# An antibody Fv at the surface of a bacterial alpha/beta fold hydrolase

The starting design was an antibody Fv modelled against a patch of loops and helices on a bacterial alpha/beta fold hydrolase. All structures and binding outcomes described here came from computation, not experiment.

Target sequence: MADPVPAGPWKSAFADVNGLRMHYVEQGVGPLVLLLHGFPELWYSWRHQLPALAQAGYRAVAPDLRGYGRTGGSGSLADYSIRNLVADIQGLLDALGEKQSVLVGHDFGAVLAWNAALLAPERVRAVAALSNRLPSQAP

Starting design: VH: QVQLVQSGAEVKKPGASVKVSCKASGYDFEVFFMHWVRQAPGQGLEWMGWIQPELGMTNFAQIFQGRVTLTRDTSISTAYMDLNRLKSDDTAVYYCARFLFYSPPIIKDDKFVWGAGTTVTVSS VL: DIQMTQSPSSLSASVGDRVTITCQASQDITILLNWYQQQPGKAPKLLIYDATNLHTGVPSRFSGSGSGTDFTFTISSLQPEDIGTYYCQQTSLTSTFGGGTKLEIK

Structure prediction before any mutation:
């Protein structure tokens, strides 16, 4: 059983998403911002951004991606295709009652955010990629 | 079991191009990134780039941008590496490798699998 | 691109010795670092993944430690079959390698 969510100003929840019981943490009200963690991170990597975005007037949501944290997943490599991970993102938007979101991604989360913008552009308002571990990746 | 089978050795002249193939089996080829790494004689390992086979997305090491092209044919589970404007210092063994970027702890499969390598010799 | 600085570049040791090899990344890569052994004419063989995890079938005398930018690989008691060149590999969004450490047995 996964460890409890640390106490904070946020709320923990689950949603049935693309055949998965996805864990996410949310804070705030307003336009949706999804915060997509990298490997081997969790929603917890966004613990400082959740309150900052909420205070700025956004609905901030940080899921545990498929295979991580309280979401879990299968041991089958086939479940972890980019298309299926983007389907997870679309399913989360549906569960949250949102047509679109800003996607903020870190490392692999940035790759996922860009692929969501390519595969499902109607669901993505904007992408912000955080890749401070790769300062030499300019053009 | 995962296998990466590479095409045979090549001998090329400077200025030519080479295309190395890598046929994958034992896993869903479209799902995971294929990497290319080379090793010049007596030298270390040098990462060249990756391709995501499902979408055809690519990324290259800066020193190879403009000279390397990565492609694939998903119908035969085969990745290809093309290197153009060959120079003598491109003489190397070229490896394909499947490195899993997205590797949650629940995945128990081999995460880092290498081909046996393809020797490319560039000489006048 | 992330630069990986590996030291030493070569090393000679006796059977039974403790061997230590280090890698330093030019930026924080968390735990995304592997260690390989390569013998002449062969593809690299994975020993350690994600800084500390022993790959299946690898003897327990091999270990890895570190996170962030500084990583260490250790052979607790050197054996004759451990000869070869050792490489670290960062595995974030790209995949760059250290310069290698050639290990010879006295």
């Amino acid at each position: 059983m996964a460890d409890p969510v640390p106490a904070g100003p946020w709320k923990s929840a689950f949603a049935d998403v693309n055949g998965l019981r996805m864990h996410y943490v949310e804070q705030g009200v307003g336009p949706l911002v999804l915060l997509l963690h990298g490997f081997p991170e969790l929603w917890y990597s966004w613990r400082h951004q959740l309150p900052a975005l909420a205070q700025a007037g956004y609905r901030a949501v940080a899921p545990d991606l498929r295979g991580y944290g309280r979401t879990g997943g299968s041991g089958s490599l086939a479940d972890y295709s980019i298309r299926n991970l983007v389907a997870d993102i679309q399913g989360l938007l549906d569960a949250l009652g949102e047509k679109q979101s800003v996607l903020v991604g870190h490392d692999f989360g940035a790759v996922l955010a860009w692929n969501a913008a390519l595969l499902a552009p109607e669901r993505v308002r904007a992408v912000a990629a955080l890749s401070n571990r790769l300062p030499s990746q300019a053009p | 079991q995962v296998q990466l089978v590479q095409s045979g050795a090549e001998v090329k002249k400077p200025g030519a191009s080479v295309k190395v193939s890598c046929k994958a089996s034992g896993y869903d080829f479209e799902v995971f990134f294929m990497h290319w790494v080379r090793q010049a004689p007596g030298q270390g390992l040098e990462w060249m780039g990756w391709i995501q086979p499902e979408l055809g997305m690519t990324n290259f090491a800066q020193i190879f941008q403009g000279r390397v092209t990565l492609t694939r044919d998903t119908s035969i589970s085969t990745a290809y590496m093309d290197l153009n404007r060959l120079k003598s210092d491109d003489t190397a063994v070229y490896y394909c490798a499947r490195f899993l970027f997205y590797s949650p702890p629940i995945i128990k499969d081999d995460k880092f699998v290498w081909g046996a390598g393809t020797t490319v010799t560039v000489s006048s | 691109d992330i630069q990986m600085t590996q030291s030493p570049s070569s090393l000679s040791a006796s059977v039974g010795d403790r061997v230590t090899i280090t890698c330093q990344a030019s930026q924080d890569i968390t735990i995304l670092l592997n260690w390989y052994q390569q013998q002449p004419g062969k593809a690299p063989k994975l020993l350690i993944y994600d800084a500390t995890n022993l790959h299946t079938g690898v003897p327990s005398r091999f270990s890895g430690s570190g996170s962030g930018t500084d990583f260490t690989f250790t052979i607790s008691s050197l054996q004759p079959e451990d000869i070869g060149t050792y490489y670290c590999q960062q595995t974030s969004l790209t995949s760059t390698f250290g310069g290698g450490t050639k290990l010879e047995i006295k």

Binder residues carry the prefix H: (heavy) or L: (light), target residues carry none, and numbering is sequential along each chain.

CDR-H3 lay at the centre, with H:Tyr102 among Tyr68, Tyr80, Leu85 and Phe108 and hydrogen-bonded to the Arg66 backbone. CDR-H1 met Leu77 and Ser81. In CDR-H2, H:Glu54 formed a salt bridge with Arg83 and H:Leu55 rested on Leu119. The light chain covered Phe39, Pro40 and Asp107.

## CDR-H3 and its neighbours

The first mutant combined H:M57Q and H:Y102W, and the predicted verdict was a large gain. H:Gln57 hydrogen-bonded to Asn115, which methionine had only grazed. H:Trp102 gave up the Arg66 bond, packed against Phe39 and Phe108, and bonded to Tyr68 through its backbone. Elsewhere, H:Val31 gained contact with Leu77, H:Phe32 with Tyr80 and H:Glu54 with Ser81. Both the amide pairing and the larger aromatic ring may have helped. This mutant became the reference, the design on which further replacements were made.

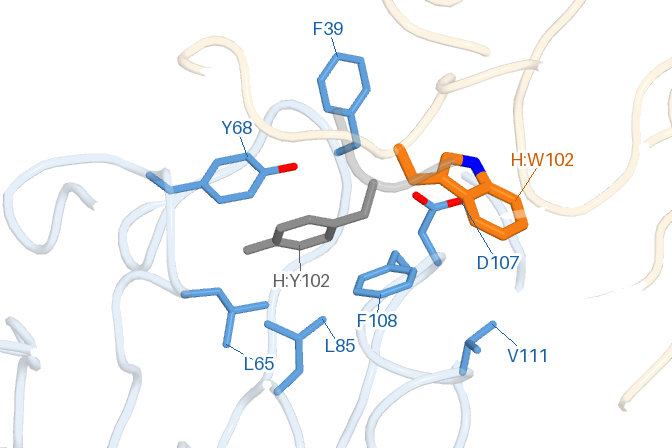
H:Y102W beside Phe39, Tyr68 and Phe108, with the old side chain gray, the new one orange and target residues blue. Here and below, any dashes link polar atoms that lie close in one sampled model; a bond that most other predictions lack is treated as absent in the text.

In the H:P104L and H:I107L mutant, predicted recognition was poorer than in the reference, which was kept. H:Leu104 lost the proline's contacts with Gly67 and Tyr68, while H:Leu107 held Leu77 but not Gly75 or Tyr80. The binder shifted and lost its backbone bond to Tyr68, suggesting that the rigid proline may have helped shape the loop.

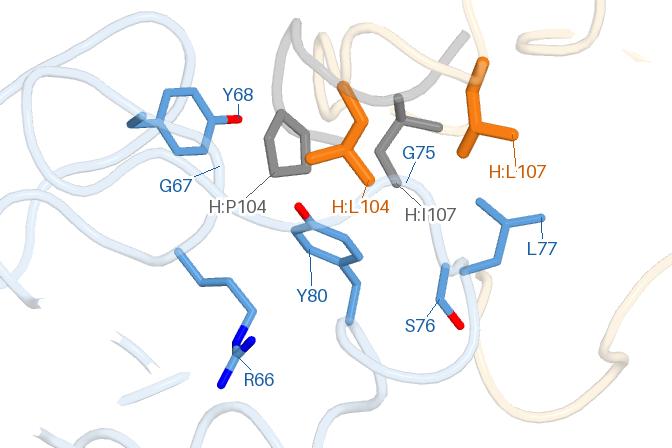
H:P104L and H:I107L with Gly67, Tyr68, Leu77 and Tyr80.

When H:D28M and H:F101W were applied, binding was expected to remain about the same. H:Met28 lay against Ala78, which aspartate had scarcely reached. H:Trp101 bonded to Asp107 and met Phe108, where phenylalanine had made no lasting contact, but H:Phe32 left Tyr80. The added contacts brought no net benefit, and neither replacement was retained.

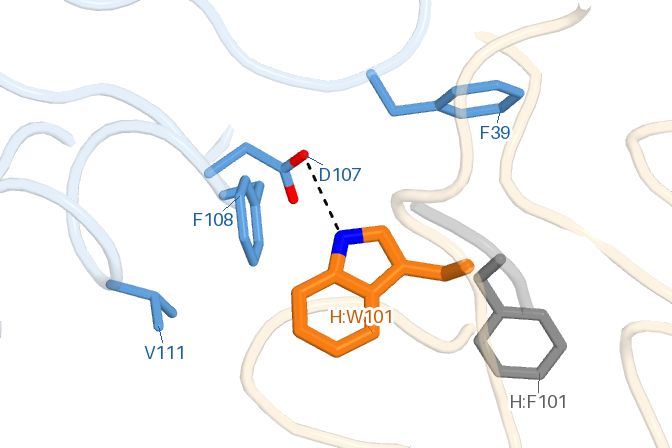
H:F101W with Asp107 and Phe108.

## The flanking loops

With H:V31A and L:D28P, predicted affinity worsened, and the reference stood. Alanine in CDR-H1 kept Ser81 but lost Leu77 and Tyr80, while proline in CDR-L1 removed only marginal contacts with Arg133 and Gln137. The binder moved, and H:Glu54 lost its bond to the Ile82 backbone. Valine's branched side chain plausibly helped seat the heavy chain.

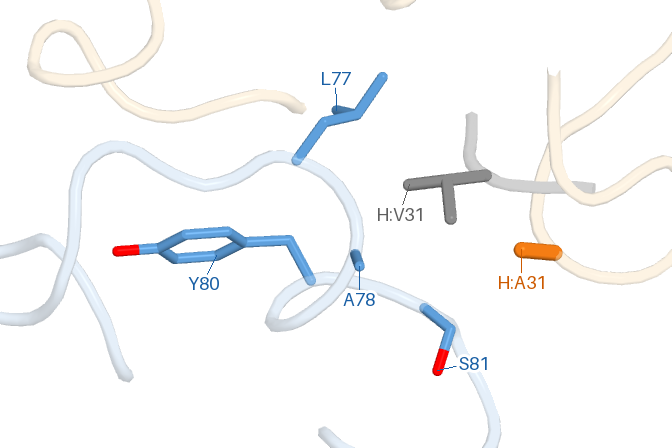
H:V31A with Leu77, Tyr80 and Ser81.

For H:I107L with L:L93W, the computed verdict was a large loss, and both were discarded. H:Leu107 this time kept all of isoleucine's partners. In CDR-L3, L:Trp93 stayed on Asp107 but exchanged Asn132 for Val111. The backbone bond to Tyr68 disappeared, as did some CDR-H2 packing on Ser81 and Ile82. Either the altered branching or the bulky indole could have disturbed the fit.

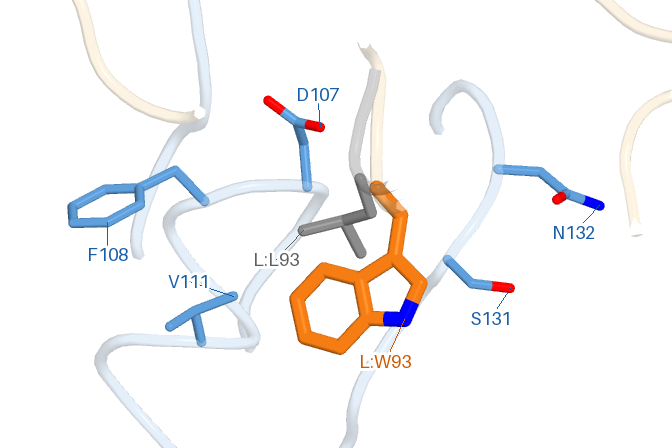
L:L93W with Asp107, Val111 and Asn132.

In the H:V31Y and H:L55Y mutant, modelled recognition was far poorer, so the reference was unchanged. H:Tyr31, like alanine, retained only Ser81. H:Tyr55 bonded to Arg83 but gave up leucine's packing on Ile82, and in the shifted complex H:Gln52 also left Ile82 and H:Glu54 lost its bond there. Compact aliphatic side chains seemed better suited to this surface.

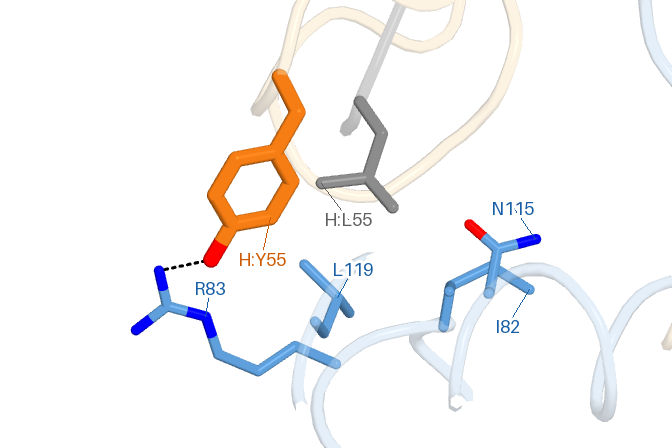
H:L55Y with Ile82, Arg83 and Leu119.

When H:D109H and L:T30L were introduced, binding was expected to weaken, and neither was kept. H:His109 in CDR-H3 settled against Leu77, which aspartate had only brushed, and L:Leu30 traded a faint contact with Arg133 for one with Gln137. These contacts did not explain the loss.

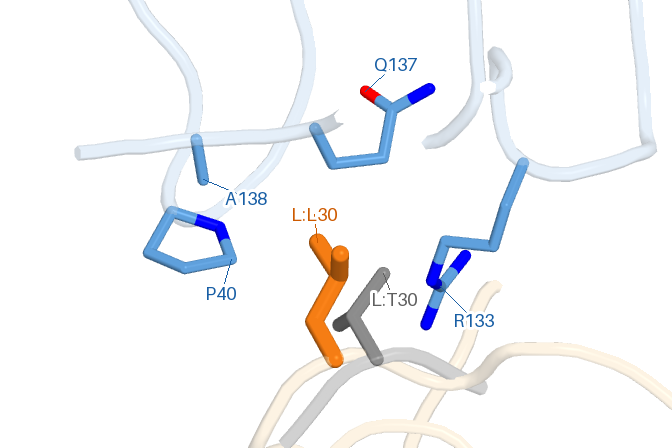
L:T30L with Arg133 and Gln137.

## Around Asp107 and Arg83

With H:W102Y and L:L93W, computed affinity fell, and the pair was dropped. Tyrosine returned to the Arg66 backbone, and L:Trp93 met Val111 instead of Asp107 and Asn132. The binder shifted, gaining a bond from L:Ser92 to Asp107 but losing the contacts with Leu77, Tyr80 and Ser81 acquired in the first mutant. Either replacement could have been responsible.

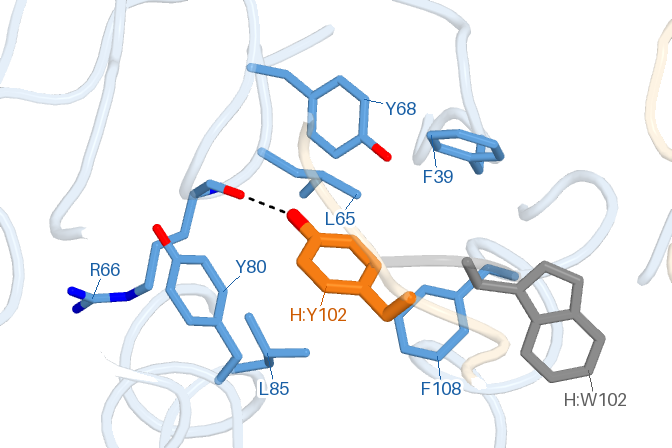
H:W102Y with Arg66, Tyr68, Tyr80 and Phe108.

For H:E54R with L:L93V, the predicted verdict was a large loss, leaving the reference in place. The mutant could not be reliably positioned, so its contacts were unknown. H:Glu54 had bonded to the backbones of Ile82 and Arg83 and paired with the latter's positive charge. Arginine would probably be repelled there, although shortening L:Leu93 beside Asp107 and Asn132 may also have mattered.

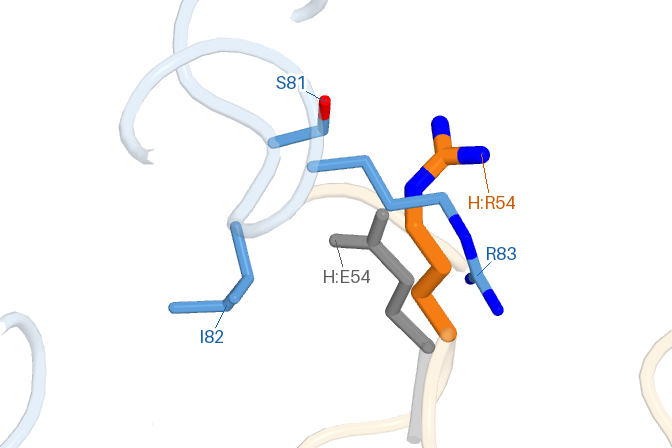
H:E54R laid onto the reference pose, with Ser81, Ile82 and Arg83.

In the L:L93Y and L:T94Y mutant, predicted recognition roughly equalled that of the reference, which was retained. L:Tyr93 kept Asn132 but left Asp107, and L:Tyr94 found no stable partner where threonine had skimmed Asn132. H:Trp102 gained a bond to Asp107 while losing the one to Tyr68, possibly an even exchange.

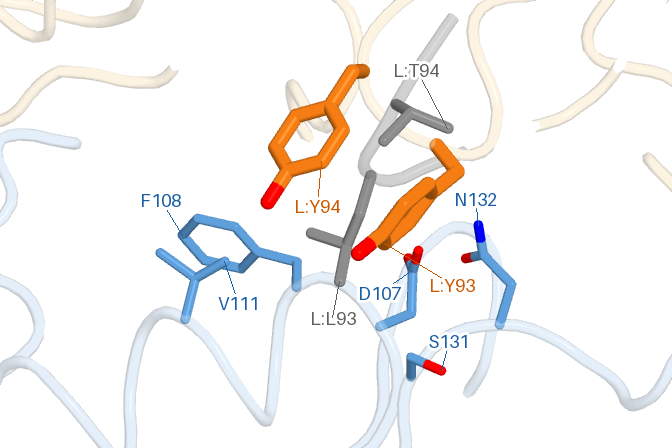
L:L93Y and L:T94Y with Asp107 and Asn132.

When H:L55R and L:I31F were applied, binding was expected to weaken greatly, and both were set aside. No dependable model of the complex emerged. H:Leu55 had lain against Ile82 and Leu119, and L:Ile31 against Pro40. A charge on the former hydrophobic patch, or a larger ring at the latter site, might have been poorly accommodated.

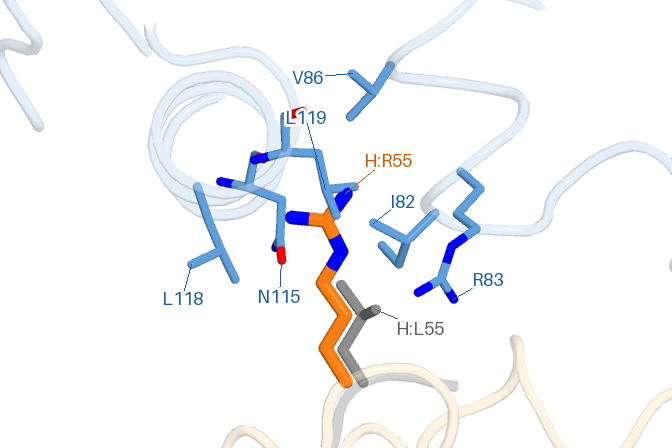
H:L55R laid onto the reference pose, with Ile82, Arg83 and Leu119.

## The Phe39 surface and the heavy-chain contacts

With H:F101Q and L:L32V, predicted affinity improved, and this mutant became the reference. H:Gln101, like phenylalanine, made no persistent target contact, and L:Val32 kept leucine's partner, Phe39. The visible gain was a hydrogen bond from H:Trp102 to Asp107, now alongside the bond to Tyr68. Smaller side chains may have let the tryptophan settle, but their effects were not separated.

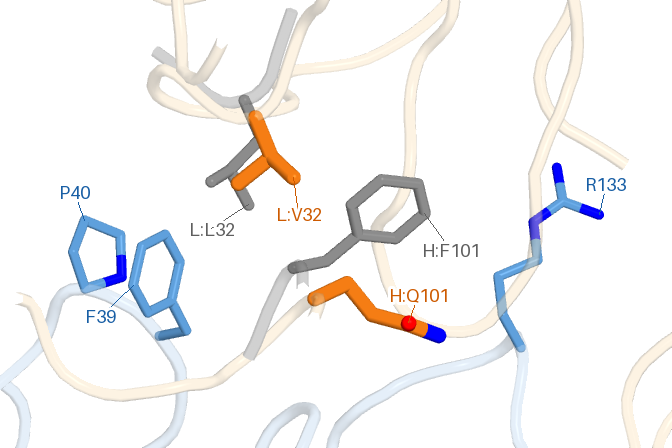
L:L32V and H:F101Q with Phe39, Pro40 and Arg133.

For H:W102Y with L:T30S, the computed verdict was neutral, and neither was adopted. Tyrosine lost Phe39 and Val111 but this time preserved the bonds to Tyr68 and Asp107 and the packing on Phe108. L:Ser30, like threonine, remained peripheral near Pro40. Tyrosine apparently could stand in for tryptophan when it made the same hydrogen bonds.

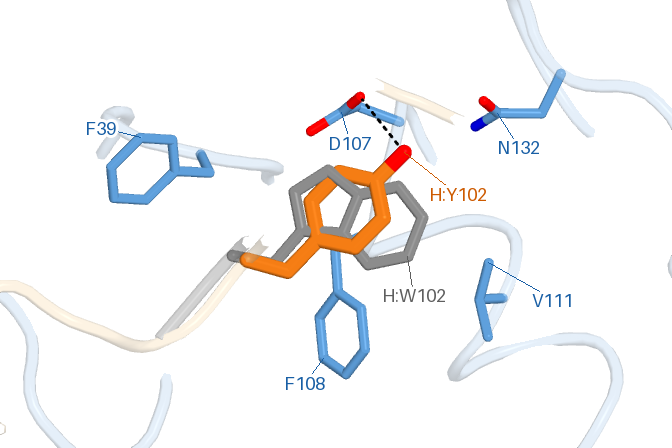
H:W102Y with Phe39, Asp107, Phe108 and Val111.

In the L:T30S and L:V32K mutant, modelled recognition was about level with the reference, which again stood. Serine still only grazed Pro40. L:Lys32 stayed against Phe39, bonded to its backbone and formed a salt bridge with Asp107. However, H:Trp102 lost its Phe39 packing and its Asp107 bond, suggesting that lysine competed for the same partners.

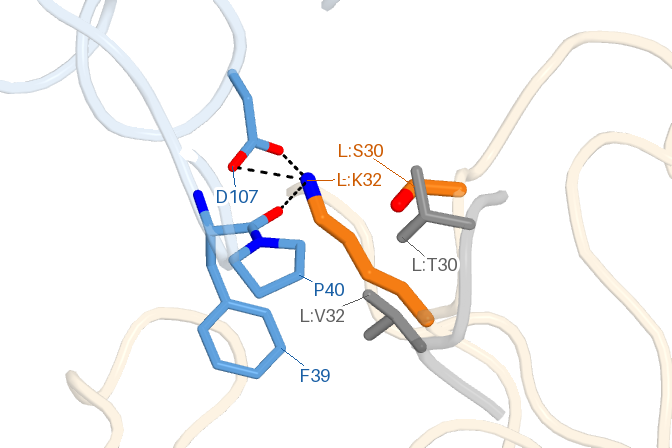
L:V32K and L:T30S with Phe39, Pro40 and Asp107.

When H:W102Y and H:S103N were combined, binding was predicted to weaken, and neither was carried forward. H:Asn103 packed against Phe39 and bonded to Tyr68 through its backbone, where serine had made only slight contact. Tyrosine, however, bonded to Arg66 instead of Asp107. As before, this arrangement came with H:Val31 leaving Leu77, H:Phe32 leaving Tyr80 and H:Glu54 leaving Ser81, which may account for the loss.

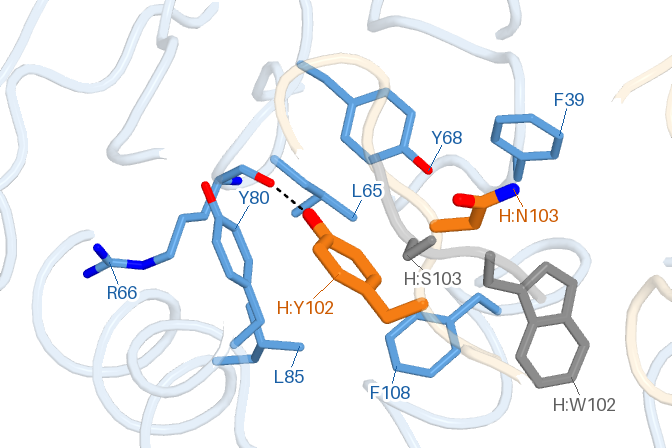
H:W102Y and H:S103N with Phe39, Arg66, Tyr68 and Tyr80.

With H:E54Y and H:R98H, predicted affinity worsened sharply, and both were rejected. The mutant had no trustworthy placement on the target. H:Arg98, at the base of CDR-H3, had hardly reached Leu77, though it may have supported the loop. Losing the glutamate's salt bridge and hydrogen bonds at Ile82 and Arg83 was a likely cause, but was not tested alone.

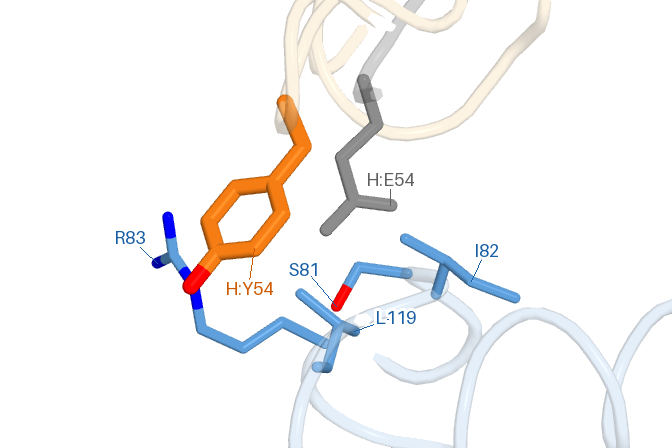
H:E54Y with Ser81, Ile82 and Arg83.

## The interface as a whole

The best design carried H:M57Q, H:F101Q, H:Y102W and L:L32V. It was predicted to bind far better than the starting design, with moderate confidence in the modelled interface.

Final design: VH: QVQLVQSGAEVKKPGASVKVSCKASGYDFEVFFMHWVRQAPGQGLEWMGWIQPELGQTNFAQIFQGRVTLTRDTSISTAYMDLNRLKSDDTAVYYCARFLQWSPPIIKDDKFVWGAGTTVTVSS VL: DIQMTQSPSSLSASVGDRVTITCQASQDITIVLNWYQQQPGKAPKLLIYDATNLHTGVPSRFSGSGSGTDFTFTISSLQPEDIGTYYCQQTSLTSTFGGGTKLEIK

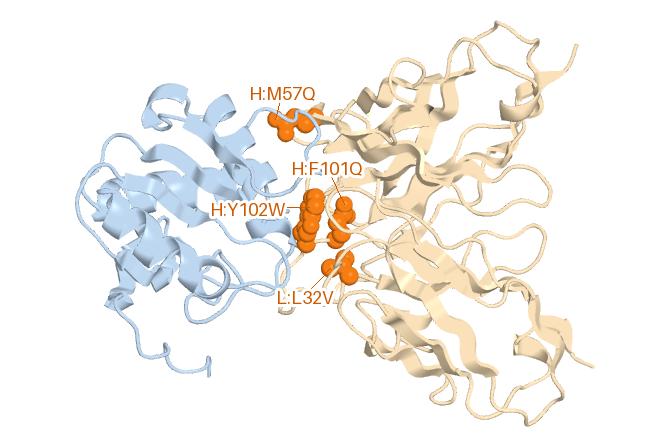
The final complex, with the target pale blue, the binder pale orange and side chains that differ from the start as orange spheres.

At the centre, the predictions favored an aromatic residue at H:102 that packed on Phe108 and bonded to both Tyr68 and Asp107. Tryptophan was the more dependable choice, matched by tyrosine only when it kept those bonds. In CDR-H2 they favored acidic H:Glu54 against Arg83, aliphatic H:Leu55 on Ile82 and Leu119, and the amide of H:Gln57 beside Asn115. Compact H:Val31, H:Pro104 and H:Ile107 covered the surface around Tyr68, Leu77 and Tyr80, while small, hydrophobic L:Val32 on Phe39 did well together with polar H:Gln101.

The predictions disfavored mutants that removed the acid at H:54, put arginine or tyrosine at H:55, resized H:Val31, placed leucine at H:104 or H:107, or carried tryptophan at L:93. Because replacements came in pairs, these preferences remained inferences. New contacts often brought no predicted benefit when established ones were lost alongside them.